Client: What is the target, and where is the site?

Consultant: It is an FCP1 homology domain-containing protein from Candidatus Lambdaproteobacteria. The site spans helices, strands and loops, mixing hydrophobic side chains with acidic ones and accessible backbone groups.

Client: These are my sequences.

Target: MKPTVLALDLEGTLFARQGRLIIPRPGLHDFLEFCFKQFERVVVYTLLSADSALMVVQSLVESGAAPKVFLEQFEYIEGPGGYKDLNSVENADEVWLVDDSPSVIHPEQRDRWIPIQSYRPPPQYSSFGETVAPIDSELSRVQSLLETRLLAK

Starting minibinder, 69 residues: SERRRRDRAIGYTGGPEGHRAIMRRLKADLSPEARVKVLRRQLRAAPNSPNADIKREALREAEREARAQ

Predicted starting complex, target first:
């Protein structure tokens, strides 16, 4: 029997870029630990090239923002210029995709999409001279959603 | 291309030196067995990329190290 595969987007979903800085989303480490514990197979499905995706994952692990298993079991699927077709994921009974971009979701596969708001880290300071860091709890919400879907299987 | 623009935005240059730096970091981060798995998956996903030869060299090194363990 082939398991359910969890597919994860990278930019906008797990991290955001500020200049050349890779800013991990709040709760990333715990979310990824959950993913690799609960899913036999976790894949990165991204528009980034294979080398860029590997470099991002290396940076997240090396900084401690992601668990080492994310790199140790790194699996990459190249995102096309169009839809991220989930039927293209080999050796899977079912694929669920966590992605912040509705434009990459195949119209016939929206029931396998887990929406997440794009991660937008705050600037270093506000116009009032004080750094404001709004709470981003999207990874915690998605984890709860995934837990519910796993129980319903 | 959009992929190339996204790569440059996160600081990936795409040249041979950049790719060798990625391979050195992978060697520092992972056991030979884990490197074999990651590199085989990378090459399967992009077998004809400009940097595939650098990855094949790194894979051969990891395979030798895994056998020597």
């Amino acid at each position: 029997m082939k398991p359910t595969v969890l597919a994860l987007d990278l930019e906008g979903t797990l991290f955001a870029r500020q200049g050349r800085l890779i800013i991990p989303r709040p709760g990333l480490h715990d979310f990824l630990e959950f993913c690799f514990k609960q899913f036999e197979r976790v894949v990165v499905y991204t528009l980034l090239s294979a080398d860029s995706a590997l470099m991002v994952v290396q940076s997240l692990v090396e900084s401690g923002a992601a668990p080492k298993v994310f790199l140790e079991q790194f699996e990459y699927i190249e995102g096309p210029g169009g839809y991220k077709d989930l039927n293209s994921v080999e050796n899977a009974d079912e694929v669920w995709l966590v992605d912040d971009s509705p434009s990459v979701i195949h119209p016939e596969q929206r029931d396998r999409w887990i929406p997440i708001q794009s991660y937008r880290p705050p600037p270093q300071y506000s116009s009032f001279g004080e750094t404001v860091a709004p709470i981003d709890s999207e990874l915690s919400r998605v984890q709860s959603l995934l837990e519910t879907r796993l129980l319903a299987k | 291309s959009e992929r190339r623009r996204r790569d440059r935005a996160i600081g990936y240059t795409g040249g041979p030196e950049g790719h060798r730096a990625i391979m050195r970091r992978l060697k520092a981060d992972l056991s030979p067995e884990a490197r074999v798995k990651v590199l085989r998956r990378q090459l399967r996903a992009a077998p004809n990329s400009p940097n595939a030869d650098i990855k094949r060299e790194a894979l051969r090194e990891a395979e030798r190290e895994a056998r020597a363990q």

Consultant: All structures and binding effects here are computational predictions, not measurements. Each variant is compared with the parent sequence, meaning the best design so far.

Client: What does Ala9Glu + Ile10Tyr + Arg41Leu + Gln42Arg do to the binder?

Consultant: It is predicted to impair binding severely, leaving no reliable pose. In the parent, Ala9 touches target Arg17, Ile10 nestles against target Leu48, Ser52 and Met55, and Arg41 and Gln42 hydrogen-bond to the target's backbone. Any of these could be disrupted.

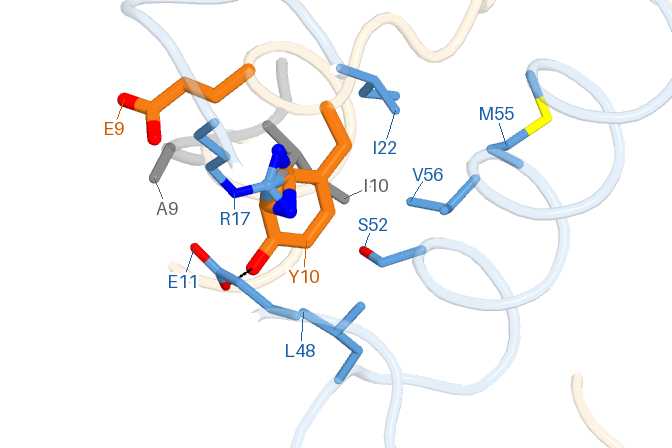
Binder Ile10Tyr and Ala9Glu near target Arg17, Leu48 and Met55, with old side chains gray, new ones orange and target residues blue. The close-ups each come from a single predicted structure, whose polar contacts are dashed; the text counts only contacts that most of the models share.

Client: And Arg6Pro + Arg8Lys + Tyr12Met + Ile22Val?

Consultant: This is predicted to be very harmful, with no dependable placement. Parent Arg6 pairs with target Glu11, while Tyr12 and Ile22 cover target Asp51 and Met55. Proline may distort the first helix and valine may leave a gap, but their effects cannot be separated.

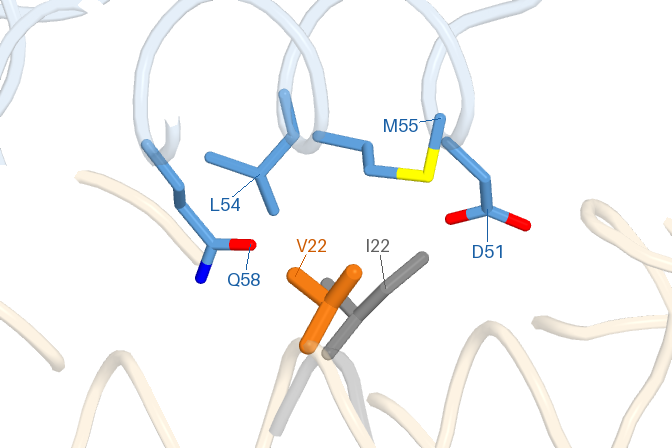
Binder Ile22Val, overlaid on the parent's pose, beside target Asp51, Leu54, Met55 and Gln58.

Client: What about Ala52Val?

Consultant: That is predicted to improve binding, and it joins the parent sequence. Neither side chain, in the binder's fourth helix, touches the target consistently, so contacts do not explain the gain.

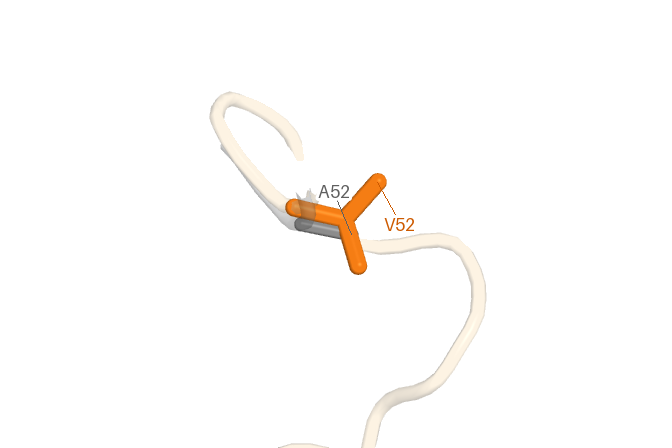
Binder Ala52Val, with no target residue close enough to draw.

Client: How does Arg6Trp + Ile22Asp + Asp29Glu + Gln42Asn fare?

Consultant: Binding is predicted to be greatly impaired, and the pose becomes uncertain. Ile22 normally lies against target Asp51, Leu54 and Met55, so aspartate would put a negative charge beside an acid and two hydrophobic residues. That is a plausible cause, though not an isolated one.

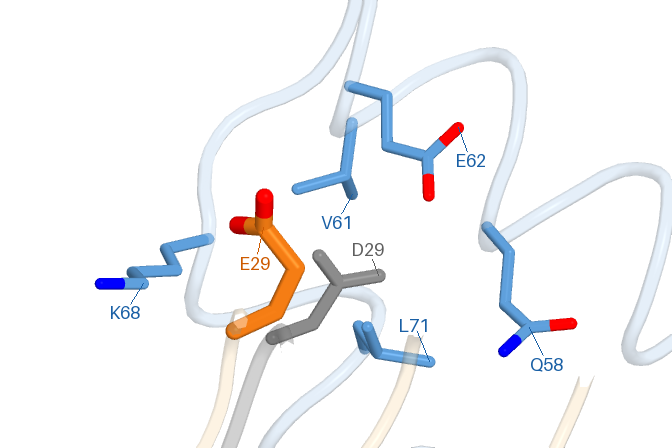
Binder Asp29Glu near target Gln58, Glu62, Lys68 and Leu71.

Client: Suppose the only replacement is Gln42Tyr?

Consultant: It is predicted to be harmful. Gln42, in the third helix, touches target Ala50 and Leu54 and hydrogen-bonds to the Ala50 backbone. Tyrosine keeps the packing but bonds to target Asp51 instead, and binder Arg41 loses its bond to the backbone of target Gln73. Glutamine's reach and slim amide seem to fit better.

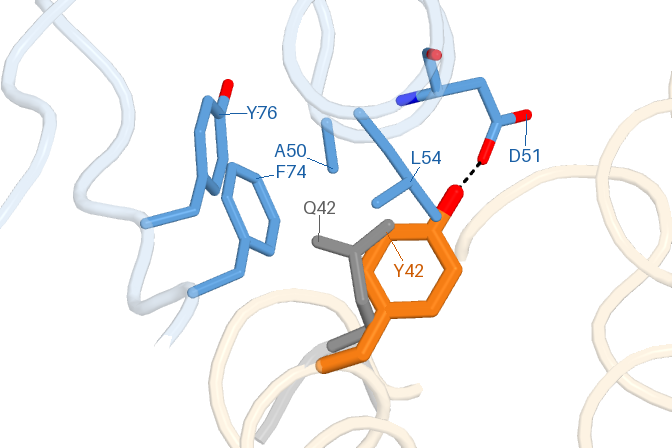
Binder Gln42Tyr among target Ala50, Asp51, Leu54, Phe74 and Tyr76.

Client: And Tyr12Phe?

Consultant: That is predicted to be harmless, with no real gain, so tyrosine stays. This loop residue loses its hydrogen bond to target Asp51 and its contact with Ser52, but the ring still rests on Asp51 and Met55. Binder Ile10 also gains contact with target Arg17. The hydroxyl appears dispensable.

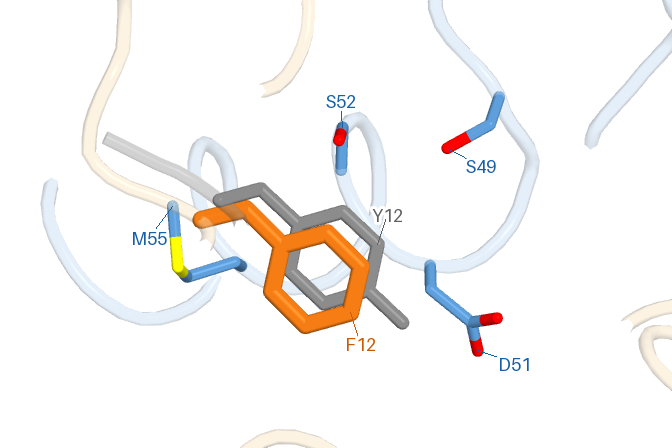
Binder Tyr12Phe beside target Ser49, Asp51, Ser52 and Met55.

Client: What happens with Arg6Pro + Arg8Ala + Arg25Leu + Ala45Gly?

Consultant: The combination is predicted to impair binding sharply, with no trustworthy pose. Leucine cannot reproduce Arg25's salt bridge to target Glu62 or its hydrogen bond to Ser59. Glycine removes the methyl touching target Tyr76, and both glycine and proline tend to destabilize helices. Several causes are possible.

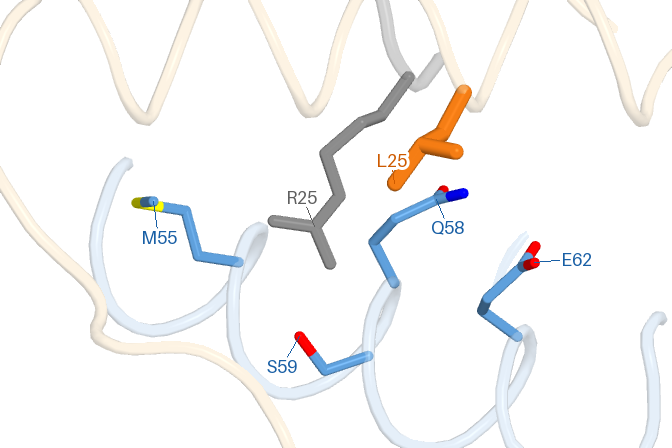
Binder Arg25Leu near target Met55, Gln58, Ser59 and Glu62.

Client: How about Gly11Pro?

Consultant: On its own it is predicted to be very harmful, and the complex cannot be modelled with confidence. Gly11 only grazes target Arg20 and Met55, but lies in the loop between binder Ile10 and Tyr12. Positioning those neighbours may require a backbone shape that proline cannot adopt.

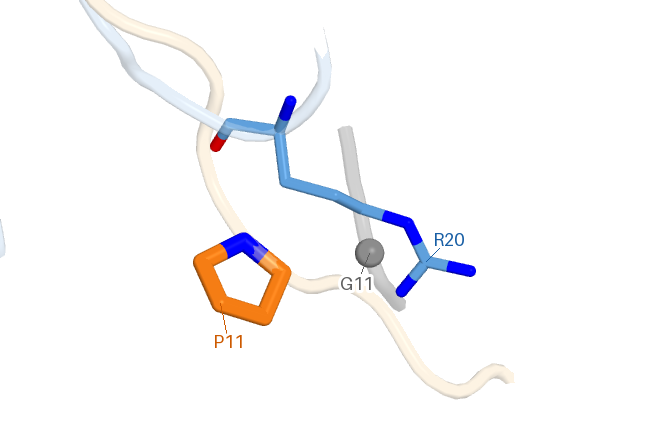
Binder Gly11Pro, overlaid on the parent's pose, near target Arg20.

Client: What does Val38His do?

Consultant: It is predicted to impair binding badly. Val38, in the third helix, sits against target Phe74. Histidine keeps that contact and adds a hydrogen bond to the backbone of target Leu71. However, binder Ile22 loses target Met55, and binder Arg41 loses target Gln73 and Glu75. The larger, polar ring probably disturbs the surrounding fit.

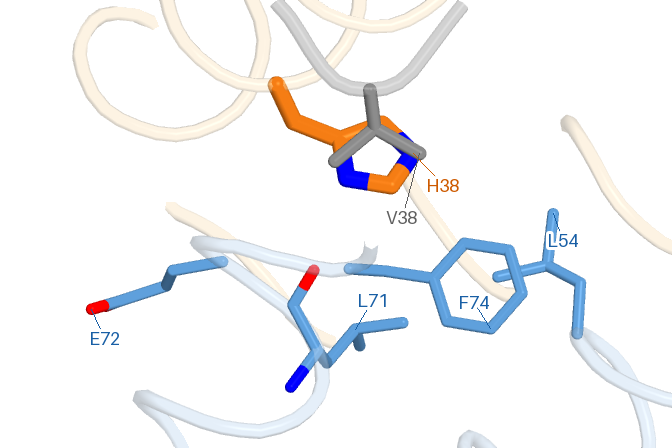
Binder Val38His near target Leu54, Leu71, Glu72 and Phe74.

Client: And Arg41Ser?

Consultant: The replacement is predicted to be harmful. Arginine lies along target Glu75 and hydrogen-bonds to the Gln73 backbone, whereas serine merely brushes target Phe74, Glu75 and Tyr76. It likely lacks the reach, as well as a charge suited to this acidic stretch.

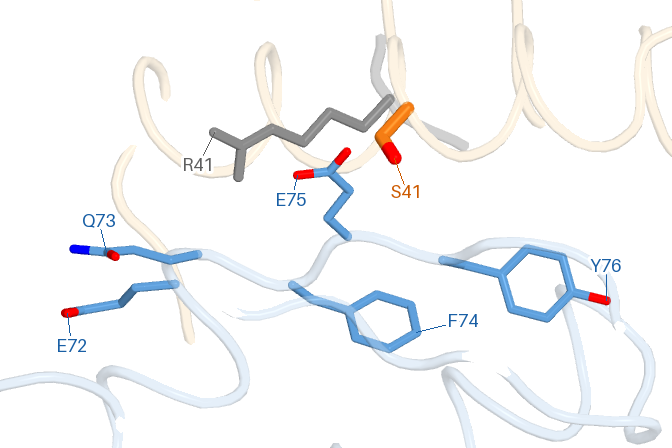
Binder Arg41Ser beside target Glu72 through Tyr76.

Client: What about Arg8Glu + Ile10Leu + Asp29Gln + Gln42Phe?

Consultant: Together they are predicted to impair binding. Glu8 hardly reaches target Arg20. Leu10 keeps target Phe15 and Leu48, trading Ser52 and Met55 for Arg17. Gln29 removes a negative charge near target Glu62 and bonds to the Gln58 backbone, while Phe42 gains target Phe74 but loses the Ala50 backbone bond. Binder Arg3 also loses its packing against target Glu78 and its bond to Gly79. The losses seem to outweigh the gains.

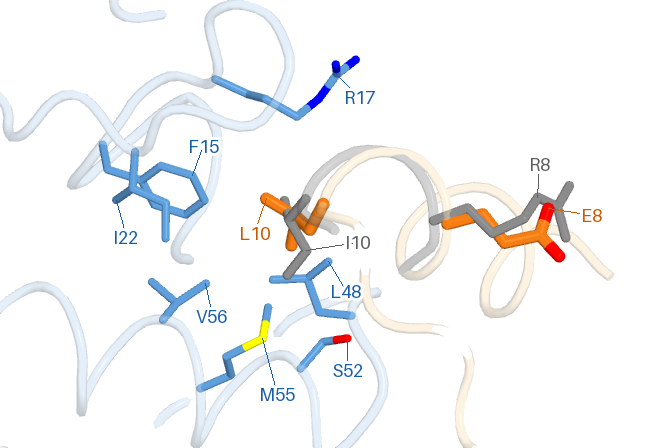
Binder Ile10Leu and Arg8Glu, with target Phe15, Arg17, Leu48, Ser52 and Met55.

Client: How does Arg41Glu compare with the parent?

Consultant: It is predicted to be harmful. Glutamate touches target Phe74 and Glu75, and both it and binder Arg44 bond to the backbone of target Tyr76. Yet the bond to target Gln73 disappears, as with serine, suggesting that this link or the positive charge matters more than added contacts.

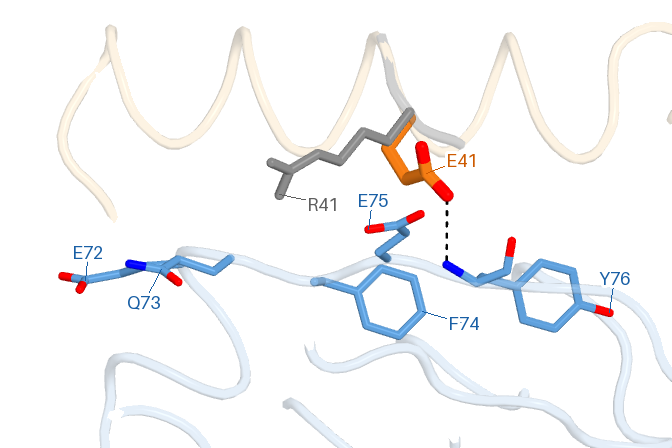
Binder Arg41Glu beside target Glu72 through Tyr76.

Client: And Arg6Leu + Arg8Glu + His19Leu + Ala21Glu?

Consultant: This set is predicted to be helpful, and all four enter the parent sequence. Leu6 only skims target Leu47, which arginine packed against, and Leu48. Leu19 still touches target Asp51 without histidine's hydrogen bond. Glu8 is barely within reach of target Arg20, and Glu21 has no lasting contact. Binder Asp7 gains packing against target Ser52, but the contacts explain little, and no single replacement earns the credit.

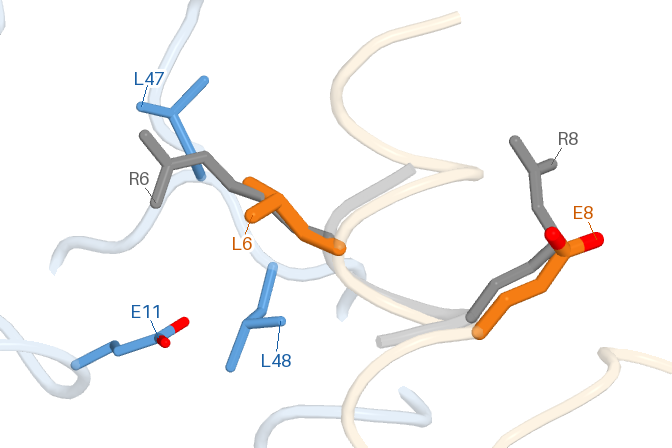
Binder Arg6Leu and Arg8Glu, with target Glu11, Leu47 and Leu48.

Client: What follows from Leu6Gln + Asp7Phe + Arg25Phe + Lys55Arg?

Consultant: Binding is predicted to be heavily impaired, with no credible pose. Parent Asp7 hydrogen-bonds to target Ser49 and Ser52, and Arg25 engages target Ser59 and Glu62. Phenylalanine can supply neither network. Arginine could in principle preserve Lys55's salt bridge to target Asp51, but individual effects remain unresolved.

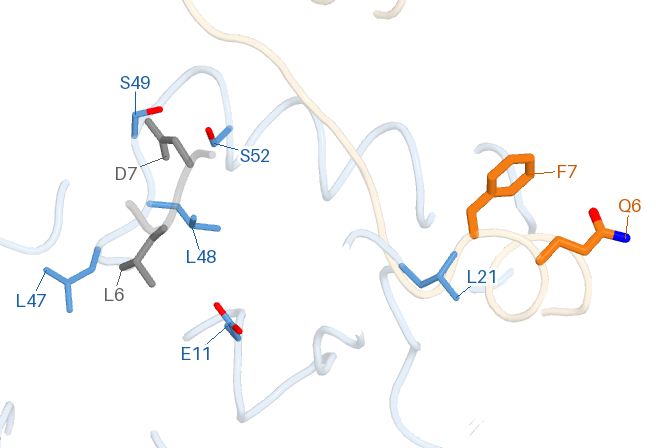
Binder Asp7Phe and Leu6Gln, overlaid on the parent's pose, near target Leu47, Leu48, Ser49 and Ser52.

Client: What about Asp29Pro?

Consultant: It is predicted to impair binding. Asp29, in the second helix, touches target Glu62 and Leu71, and its backbone bonds to target Lys68. Proline keeps only Leu71, while binder Leu26 gains target Gln58. The lost bond or a distorted helix may outweigh removing the repulsion with Glu62.

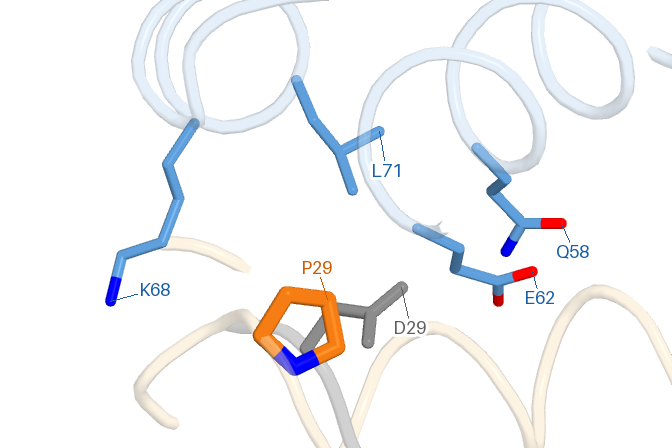
Binder Asp29Pro near target Gln58, Glu62, Lys68 and Leu71.

Client: And Gly15Asp?

Consultant: That is predicted to be helpful and is carried forward. Neither residue at this loop position makes persistent target contact. Aspartate might steady the binder's own structure, but that is conjecture.

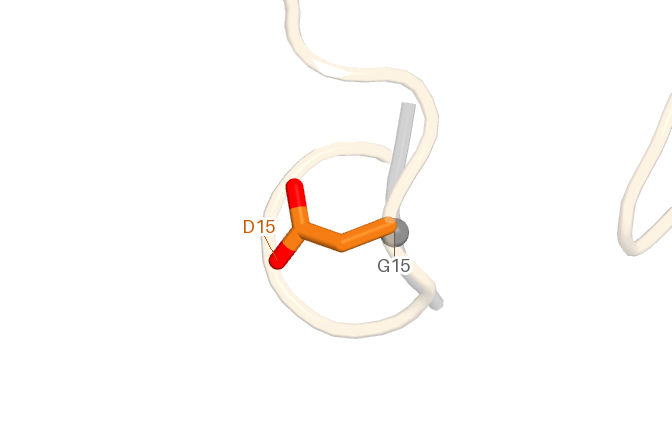
Binder Gly15Asp, with no target residue near enough to show.

Client: Which design is best overall?

Consultant: The one carrying Arg6Leu + Arg8Glu + Gly15Asp + His19Leu + Ala21Glu + Ala52Val. It is predicted to bind far better than the start, with a confidently modelled interface.

Final sequence: SERRRLDEAIGYTGDPEGLREIMRRLKADLSPEARVKVLRRQLRAAPNSPNVDIKREALREAEREARAQ

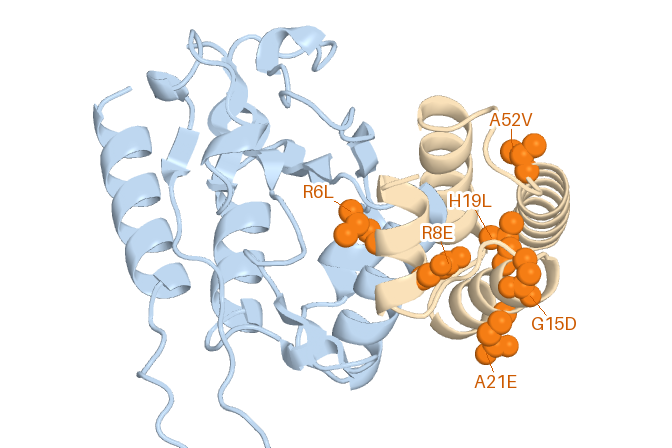
The final complex, with the target pale blue, the binder pale orange and side chains differing from the start as orange spheres.

Client: So what does this target want from a binder?

Consultant: The predictions favor keeping a hydrophobic core ringed by polar anchors, and tuning its outskirts. Binder Ile10, an aromatic ring at 12 and Ile22 cover target Met55, while Leu26 and Leu30 meet target Leu71. Around them, binder Arg3, Arg25 and Lys55 pair with target Glu78, Glu62 and Asp51, and binder Asp7 bonds to target Ser49 and Ser52. Most of these roles rest on modelled contacts or combined replacements.

Single replacements give firmer evidence on the binder's third helix: the predictions favor compact, nonpolar Val38 against target Phe74, long, positive Arg41 reaching the Gln73 backbone, and Gln42's amide at the Ala50 backbone. They disfavor proline at binder positions 11 and 29, histidine at 38, serine or glutamate at 41 and tyrosine at 42, even where new hydrogen bonds form.